Student: The target is Leucine-rich repeat-containing protein 45-like isoform X1.

Target sequence: MEDFRRTYLRLCKESGVEPQESMVARLQGGGAQGSSLDLSGQSLSAETCSVLARAFQRDTVFTEVLLSDCMLSEEGAKVLLSGLSGNTTVKVLDLKGNNLRSTGAEVLGKLLALNKTLRR

Starting nanobody: EVQLVESGGGQVETGGSLRLSCQASGSLDSLNLMAWFRQRPGKEREFVATIWILNDVATYGSSVKGRFTISRDNAKSTVYLQMNSLKPEDTAVYYCYAKKGRTESWGQGTQVTVSS

Co-folded model of the target and the binder:
Amino acid sequence: MEDFRRTYLRLCKESGVEPQESMVARLQGGGAQGSSLDLSGQSLSAETCSVLARAFQRDTVFTEVLLSDCMLSEEGAKVLLSGLSGNTTVKVLDLKGNNLRSTGAEVLGKLLALNKTLRR
Amino acid sequence: EVQLVESGGGQVETGGSLRLSCQASGSLDSLNLMAWFRQRPGKEREFVATIWILNDVATYGSSVKGRFTISRDNAKSTVYLQMNSLKPEDTAVYYCYAKKGRTESWGQGTQVTVSS
Repeated sequence: MEDFRRTYLRLCKESGVEPQESMVARLQGGGAQGSSLDLSGQSLSAETCSVLARAFQRDTVFTEVLLSDCMLSEEGAKVLLSGLSGNTTVKVLDLKGNNLRSTGAEVLGKLLALNKTLRR
Repeated sequence: EVQLVESGGGQVETGGSLRLSCQASGSLDSLNLMAWFRQRPGKEREFVATIWILNDVATYGSSVKGRFTISRDNAKSTVYLQMNSLKPEDTAVYYCYAKKGRTESWGQGTQVTVSS
């Protein structure tokens, strides 16, 4: 299994996105342990959200994705949630503290209706 | 498995426009996403654009953002890539991609050549 730091870096290169240094450090420092991905408190750019969405459309070992207080933009949140629409492994998604607006909430509602394994 | 057939490639001058089409063998609503990738001469395949079927959210590679637009037409089971302000570095084979659950499908590719 490829570690998630390498996946992040590969997808960034594929998309022409410069990797966030804080993200790389978090992934090296235990942000991805076992079945838990904990990026809480990391500022996530819309570009990083797009990369994460592409990562989640494929199988990962993560059943838990913690993204509290990540300063998500509406665009970033919409993209990230769209990436989870076909994911069958994530059961827990924590988005607290990101001040999602009605558009983000609508996408989340559609995702929860379609993805029976996920809860907020 | 989803069959994907690209069309619309060709030769165009710098600054020109082309629209690529990718017809899928079934309803687009059964897919998670459709996307375009490209492979420039001597380079690895790179991401161009994705459209997420859930909500029609589109994402783009940094080199094409603002110039390319991905869209879809459900009645024709087709996804489009509108390419504007083309540059010589956009010269590549463009591949259509679809994901349905765990199944990935690729088209055979269409050549786009941008002359200076």

All structures and binding effects here are predictions from modelled interfaces, not measurements.

What does the binder edit Trp52His do?

Tutor: It ranks far worse than the starting design. Trp52, in CDR2, lies against the target's helical residues Ala53, Gln57, Ser82 and Gly83. Histidine's smaller, more polar ring probably cannot cover that surface, though the variant has no reliable pose to show it.

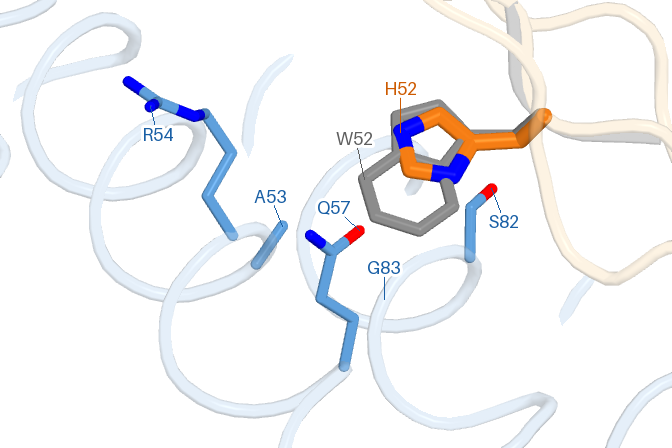
Trp52His overlaid on the earlier pose near target Ala53, Gln57, Ser82 and Gly83, with the old side chain gray, the new one orange and target residues blue. Here and below, any dashes link polar atoms that lie close in one sampled model; the text counts only contacts that most of the models share.

Student: What about Leu54Ile, in the same loop?

Tutor: That ranks worse. The binder's Leu54 rests on target Ser85, Lys110 and Leu114. Isoleucine's placement is uncertain, but it is just as large and branches closer to the backbone, so shape may matter here as well as hydrophobicity.

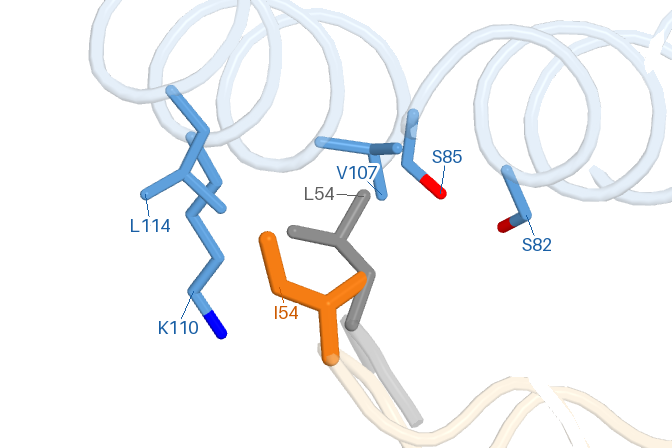
Leu54Ile overlaid on the earlier pose, beside target Ser85, Lys110 and Leu114.

Student: And Leu33Ile/Thr59Asn?

Tutor: The pair ranks far worse. Leu33 in CDR1 touches target Gln57, while Thr59 in CDR2 meets target Ser50 and Val79. Asparagine lacks the methyl group that may suit that valine, but the new contacts are unclear and I cannot separate the two edits.

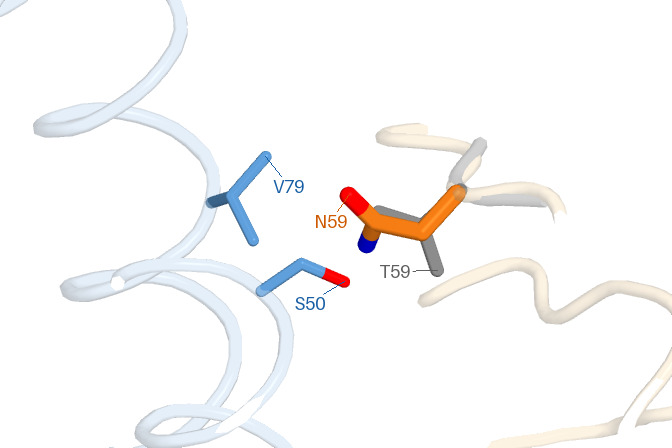
Thr59Asn overlaid on the earlier pose, with target Ser50 and Val79.

Student: How does Asn32Asp/Arg102Tyr fare?

Tutor: It ranks worse. Asn32 in CDR1 only grazes target Ser85 and Gly86, whereas Arg102 in CDR3 forms a salt bridge with target Asp59. The edits add a negative charge and remove a positive one. Either could be responsible, and no dependable pose emerges.

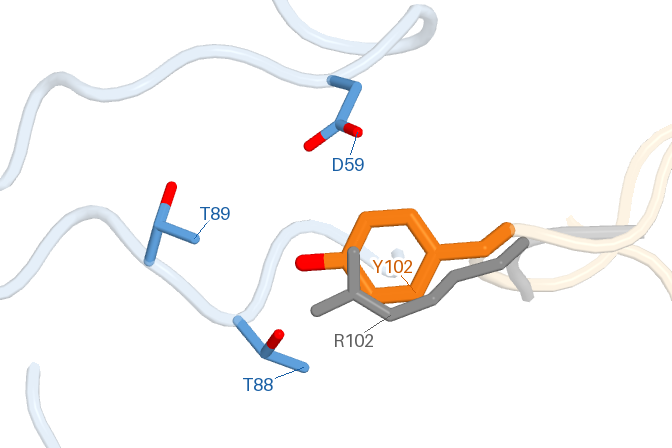
Arg102Tyr with target Asp59, Thr88 and Thr89.

Student: What happens with Leu33His alone?

Tutor: This trial also ranks worse. A rigid aromatic ring may fit against target Gln57 less comfortably than leucine does, although where the histidine settles is unresolved.

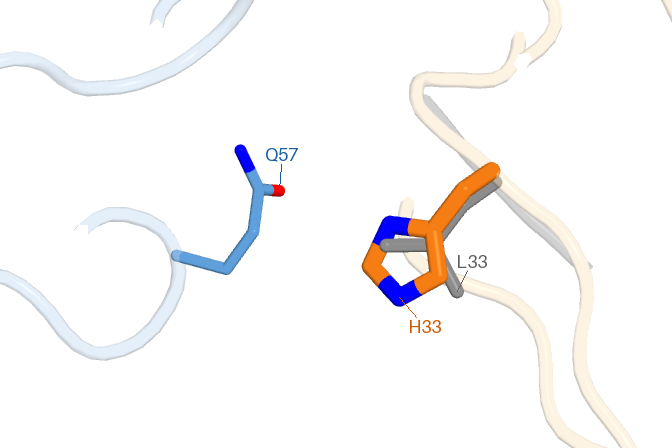
Leu33His beside target Gln57.

Student: What about Glu104Arg?

Tutor: The variant ranks far worse. Glu104 in CDR3 makes a salt bridge with Arg58, in a target loop. The new arginine cannot be placed with confidence, but reversing the charge would plausibly turn attraction into repulsion.

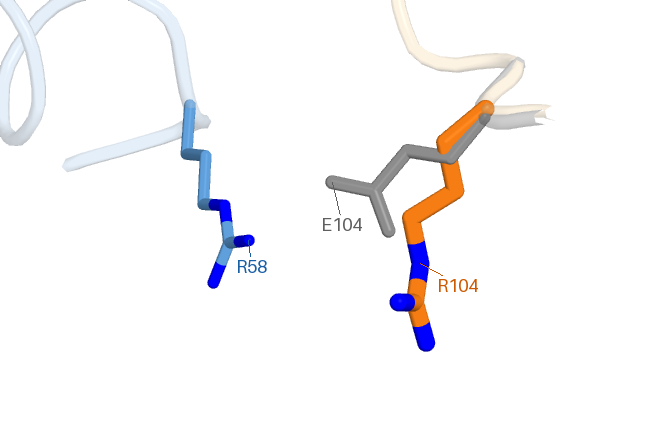
Glu104Arg overlaid on the earlier pose, with target Arg58.

Student: Back in CDR1, what does Leu33Val give?

Tutor: A design that ranks far worse, with an uncertain pose. Valine is shorter than leucine and branches at its first side-chain carbon, so it may fall short of target Gln57 or disturb the binder's loop.

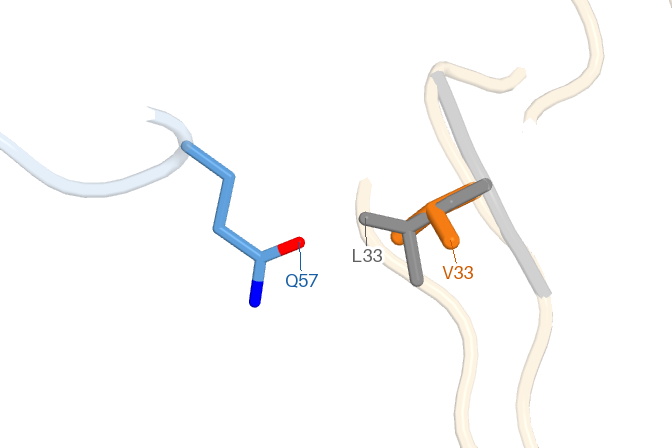
Leu33Val overlaid on the earlier pose, with target Gln57.

Student: And Glu104Trp?

Tutor: That too ranks far worse. Tryptophan cannot keep the salt bridge to target Arg58, and no trustworthy contacts replace it. Since both a positive and a neutral replacement lose ground, the acid probably matters, though both are also bulkier.

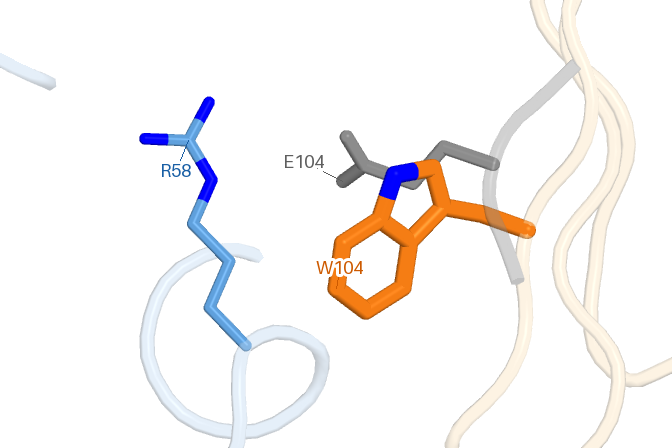
Glu104Trp beside target Arg58.

Student: How does Leu33Thr/Trp52Leu compare?

Tutor: Together they rank far worse. Both original side chains touch target Gln57, and the tryptophan also spans Ala53, Ser82 and Gly83. Shrinking both may leave this patch poorly covered, but the new geometry is unsettled and neither edit is isolated.

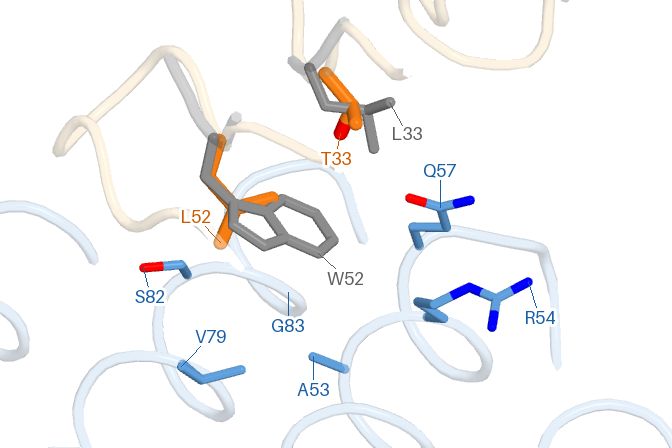
Leu33Thr/Trp52Leu overlaid on the earlier pose, near target Ala53, Gln57, Ser82 and Gly83.

Student: What about Leu54Gly?

Tutor: With glycine, the design ranks far worse and has no well-defined pose. No side chain remains to meet target Ser85, Lys110 and Leu114, and the added backbone freedom may loosen CDR2.

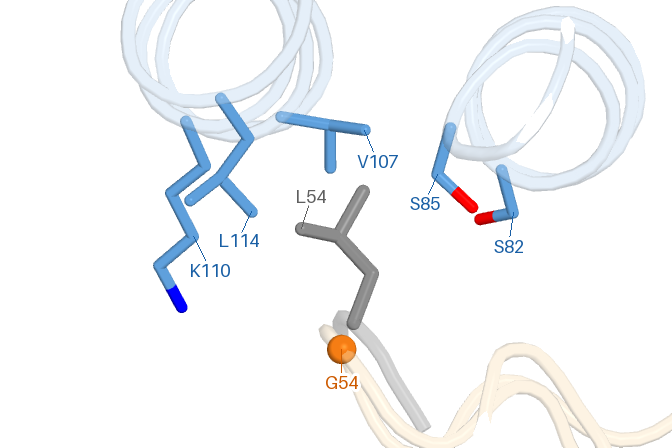
Leu54Gly overlaid on the earlier pose, with target Ser85, Lys110 and Leu114.

Student: And Leu31Ile/Lys100Val?

Tutor: This pair ranks far worse, and the contacts do not explain why. Neither Leu31 in CDR1 nor Lys100 in CDR3 touches the target consistently, and the variant's placement is unreliable. An effect on loop shape is only a guess.

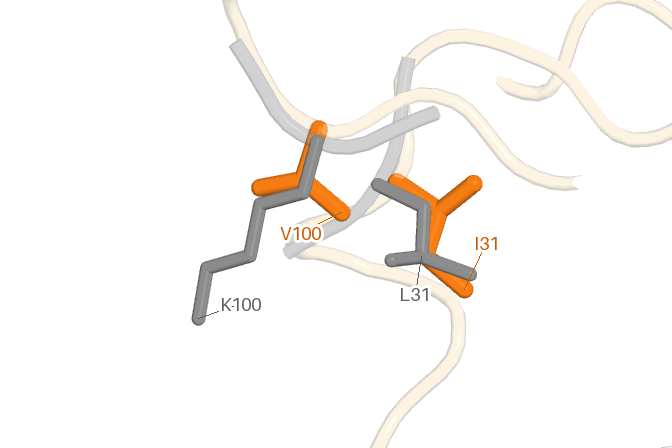
Leu31Ile/Lys100Val, with no target residue close enough to be drawn.

Student: What does Leu54Glu do?

Tutor: It ranks far worse. One might expect glutamate to pair with target Lys110, but no convincing pose supports that. The leucine also touches target Leu114, so this site probably prefers a nonpolar surface to a charge that is costly to remove from water.

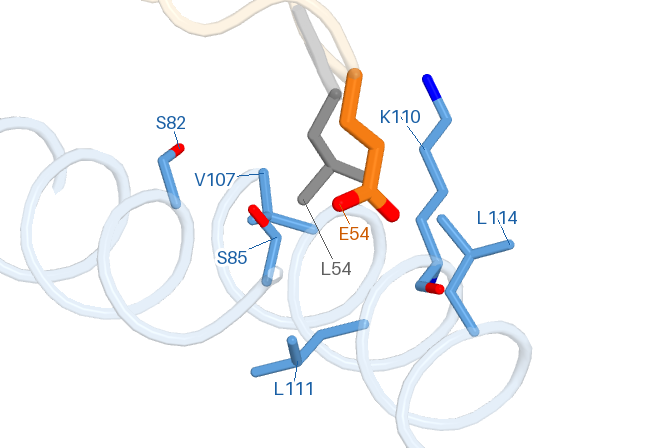
Leu54Glu overlaid on the earlier pose, near target Val107, Lys110, Leu111 and Leu114.

Student: How about Leu33Ile/Arg102Asn?

Tutor: That ranks worse, so the starting sequence is still the working design. The edits reshape the side chain against target Gln57 and remove the charge that pairs with target Asp59. The new contacts are uncertain, as is each edit's share.

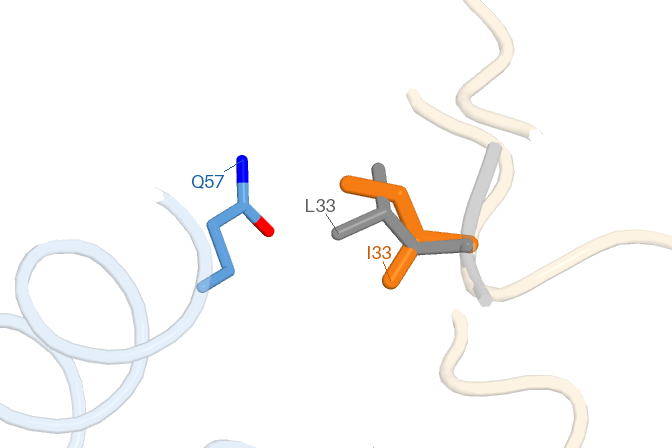
Leu33Ile beside target Gln57.

Student: And Leu33Asn/Leu54Trp?

Tutor: This pair ranks better and becomes the working design. Trp54 keeps leucine's contacts with target Ser85, Lys110 and Leu114 and extends to Ser82, Val107 and Leu111. It also hydrogen-bonds to Ser85 and the backbone of Ser82. The binder's Asn33 only brushes target Gln57, where leucine sat more snugly.

Elsewhere, binder Val57 now meets target Ser82, and binder Ser62 and Tyr97 gain hydrogen bonds to the target's Ser15 backbone and Gln57, respectively. A broad ring with a polar NH seems suited to a patch of serines and hydrophobic residues, but neither edit is tried alone, so the gain belongs to the pair.

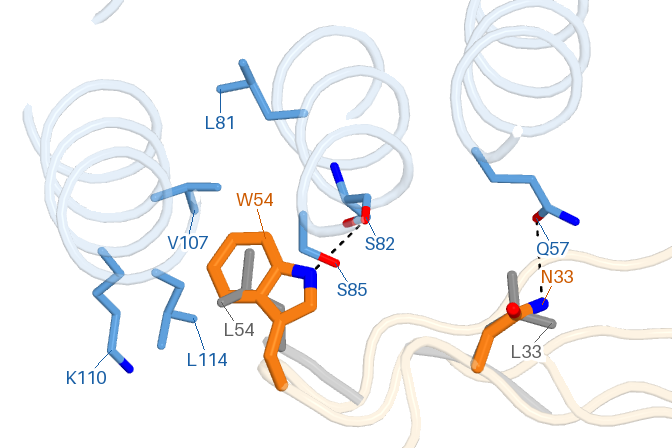
Leu33Asn/Leu54Trp with target Gln57, Ser82, Ser85, Val107, Lys110 and Leu114.

Student: From there, what does Arg102Gln do?

Tutor: It ranks better and is carried forward. The salt bridge to target Asp59 gives way to light contact with Asp59, Gly86 and Thr88, and the binder's framework Phe37 gains contact with target Glu14. These contacts do not fully explain the gain. Perhaps the bridge is worth little against competing water, and a shorter, neutral side chain fits these target loops more easily.

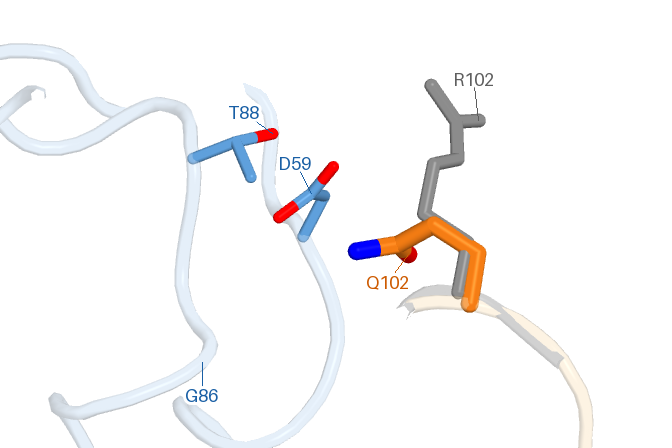
Arg102Gln with target Asp59, Gly86 and Thr88.

Student: What about Trp54Lys/Lys99Ser?

Tutor: Against the working design it ranks far worse, so neither edit is kept. Trp54 supplies hydrogen bonds and packing around target Ser82, Ser85, Lys110, Leu111 and Leu114. Lys99 in CDR3 hydrogen-bonds to the target's Gln57 backbone and leans on Arg58. Lysine might be repelled by target Lys110, and serine might be too short to reach, but with no credible pose both ideas remain inferences.

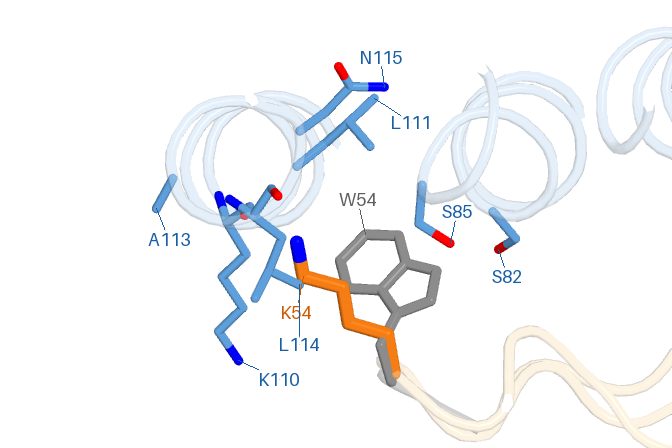
Trp54Lys overlaid on the earlier pose, near target Ser82, Ser85, Lys110 and Leu114.

Student: And Asn55Phe?

Tutor: The edit ranks better and joins the working design. Asn55 in CDR2 hydrogen-bonds to target Ser82, whereas phenylalanine lies against target Lys78, Glu106, Val107 and Lys110. The valine and the carbon stretches of those charged side chains probably offer the ring a nonpolar bed.

Its neighbours adjust too. Binder Trp54 loses its hydrogen bonds to both target serines and its contact with Leu111, but picks up target Leu81. Binder Asn32 gains a hydrogen bond to target Ser85, and Trp52 reaches target Arg54. The new contacts apparently outweigh the lost ones.

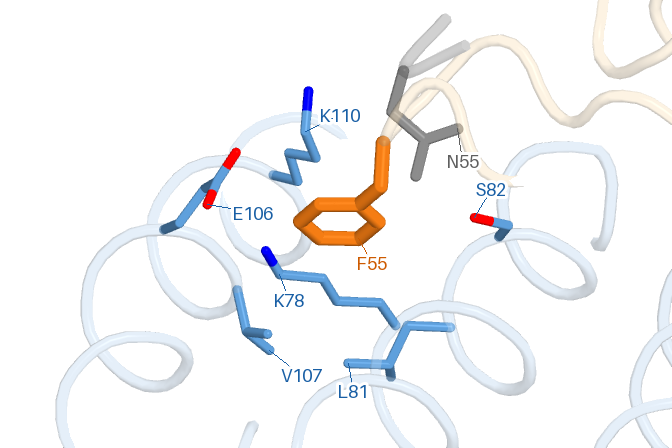
Asn55Phe with target Lys78, Ser82, Glu106, Val107 and Lys110.

Student: Which design is best overall?

Tutor: The one carrying Leu33Asn/Leu54Trp/Asn55Phe/Arg102Gln. It ranks far better than the start, and its interface is predicted with confidence.

Final sequence: EVQLVESGGGQVETGGSLRLSCQASGSLDSLNNMAWFRQRPGKEREFVATIWIWFDVATYGSSVKGRFTISRDNAKSTVYLQMNSLKPEDTAVYYCYAKKGQTESWGQGTQVTVSS

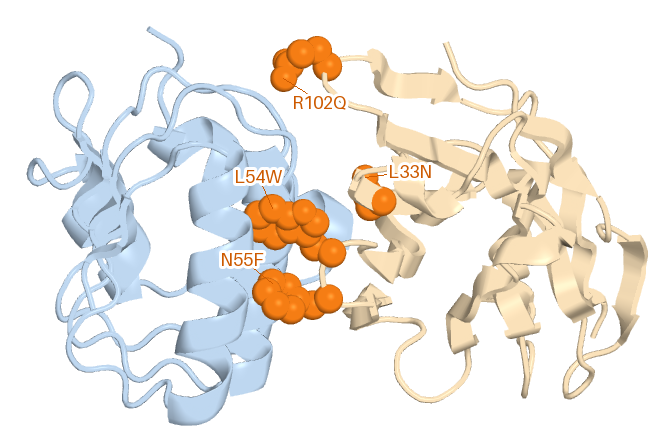
The whole final complex, with the target pale blue, the binder pale orange and the side chains that differ from the start as orange spheres.

Student: So what does this target want from a binder?

Tutor: The predictions favor large aromatic side chains in CDR2 against the target's helices. Trp52 covers the patch around target Ala53, Gln57 and Gly83, Trp54 the one around Leu81, Lys110 and Leu114, and Phe55 the one around Lys78 and Val107.

Around that core they favor polar partners, including an acid at binder position 104 for target Arg58. In the final model, binder Asn32 hydrogen-bonds to target Ser85, Asn33 to Gln57, Lys99 to the Gln57 backbone, and Gln102 to the Gly86 backbone. Binder Val57 and Thr59 rest on target Val79, while framework Phe47 and Ser62 form backbone hydrogen bonds with target Glu14 and Ser15, though no trial isolates these four binder residues.

They disfavor histidine at binder position 52, glycine, isoleucine or glutamate at 54, valine or histidine at 33, and arginine or tryptophan at 104. Seemingly conservative swaps also deserve caution: every variant that trades a leucine for isoleucine, valine or threonine ranks worse, although several carry a second edit.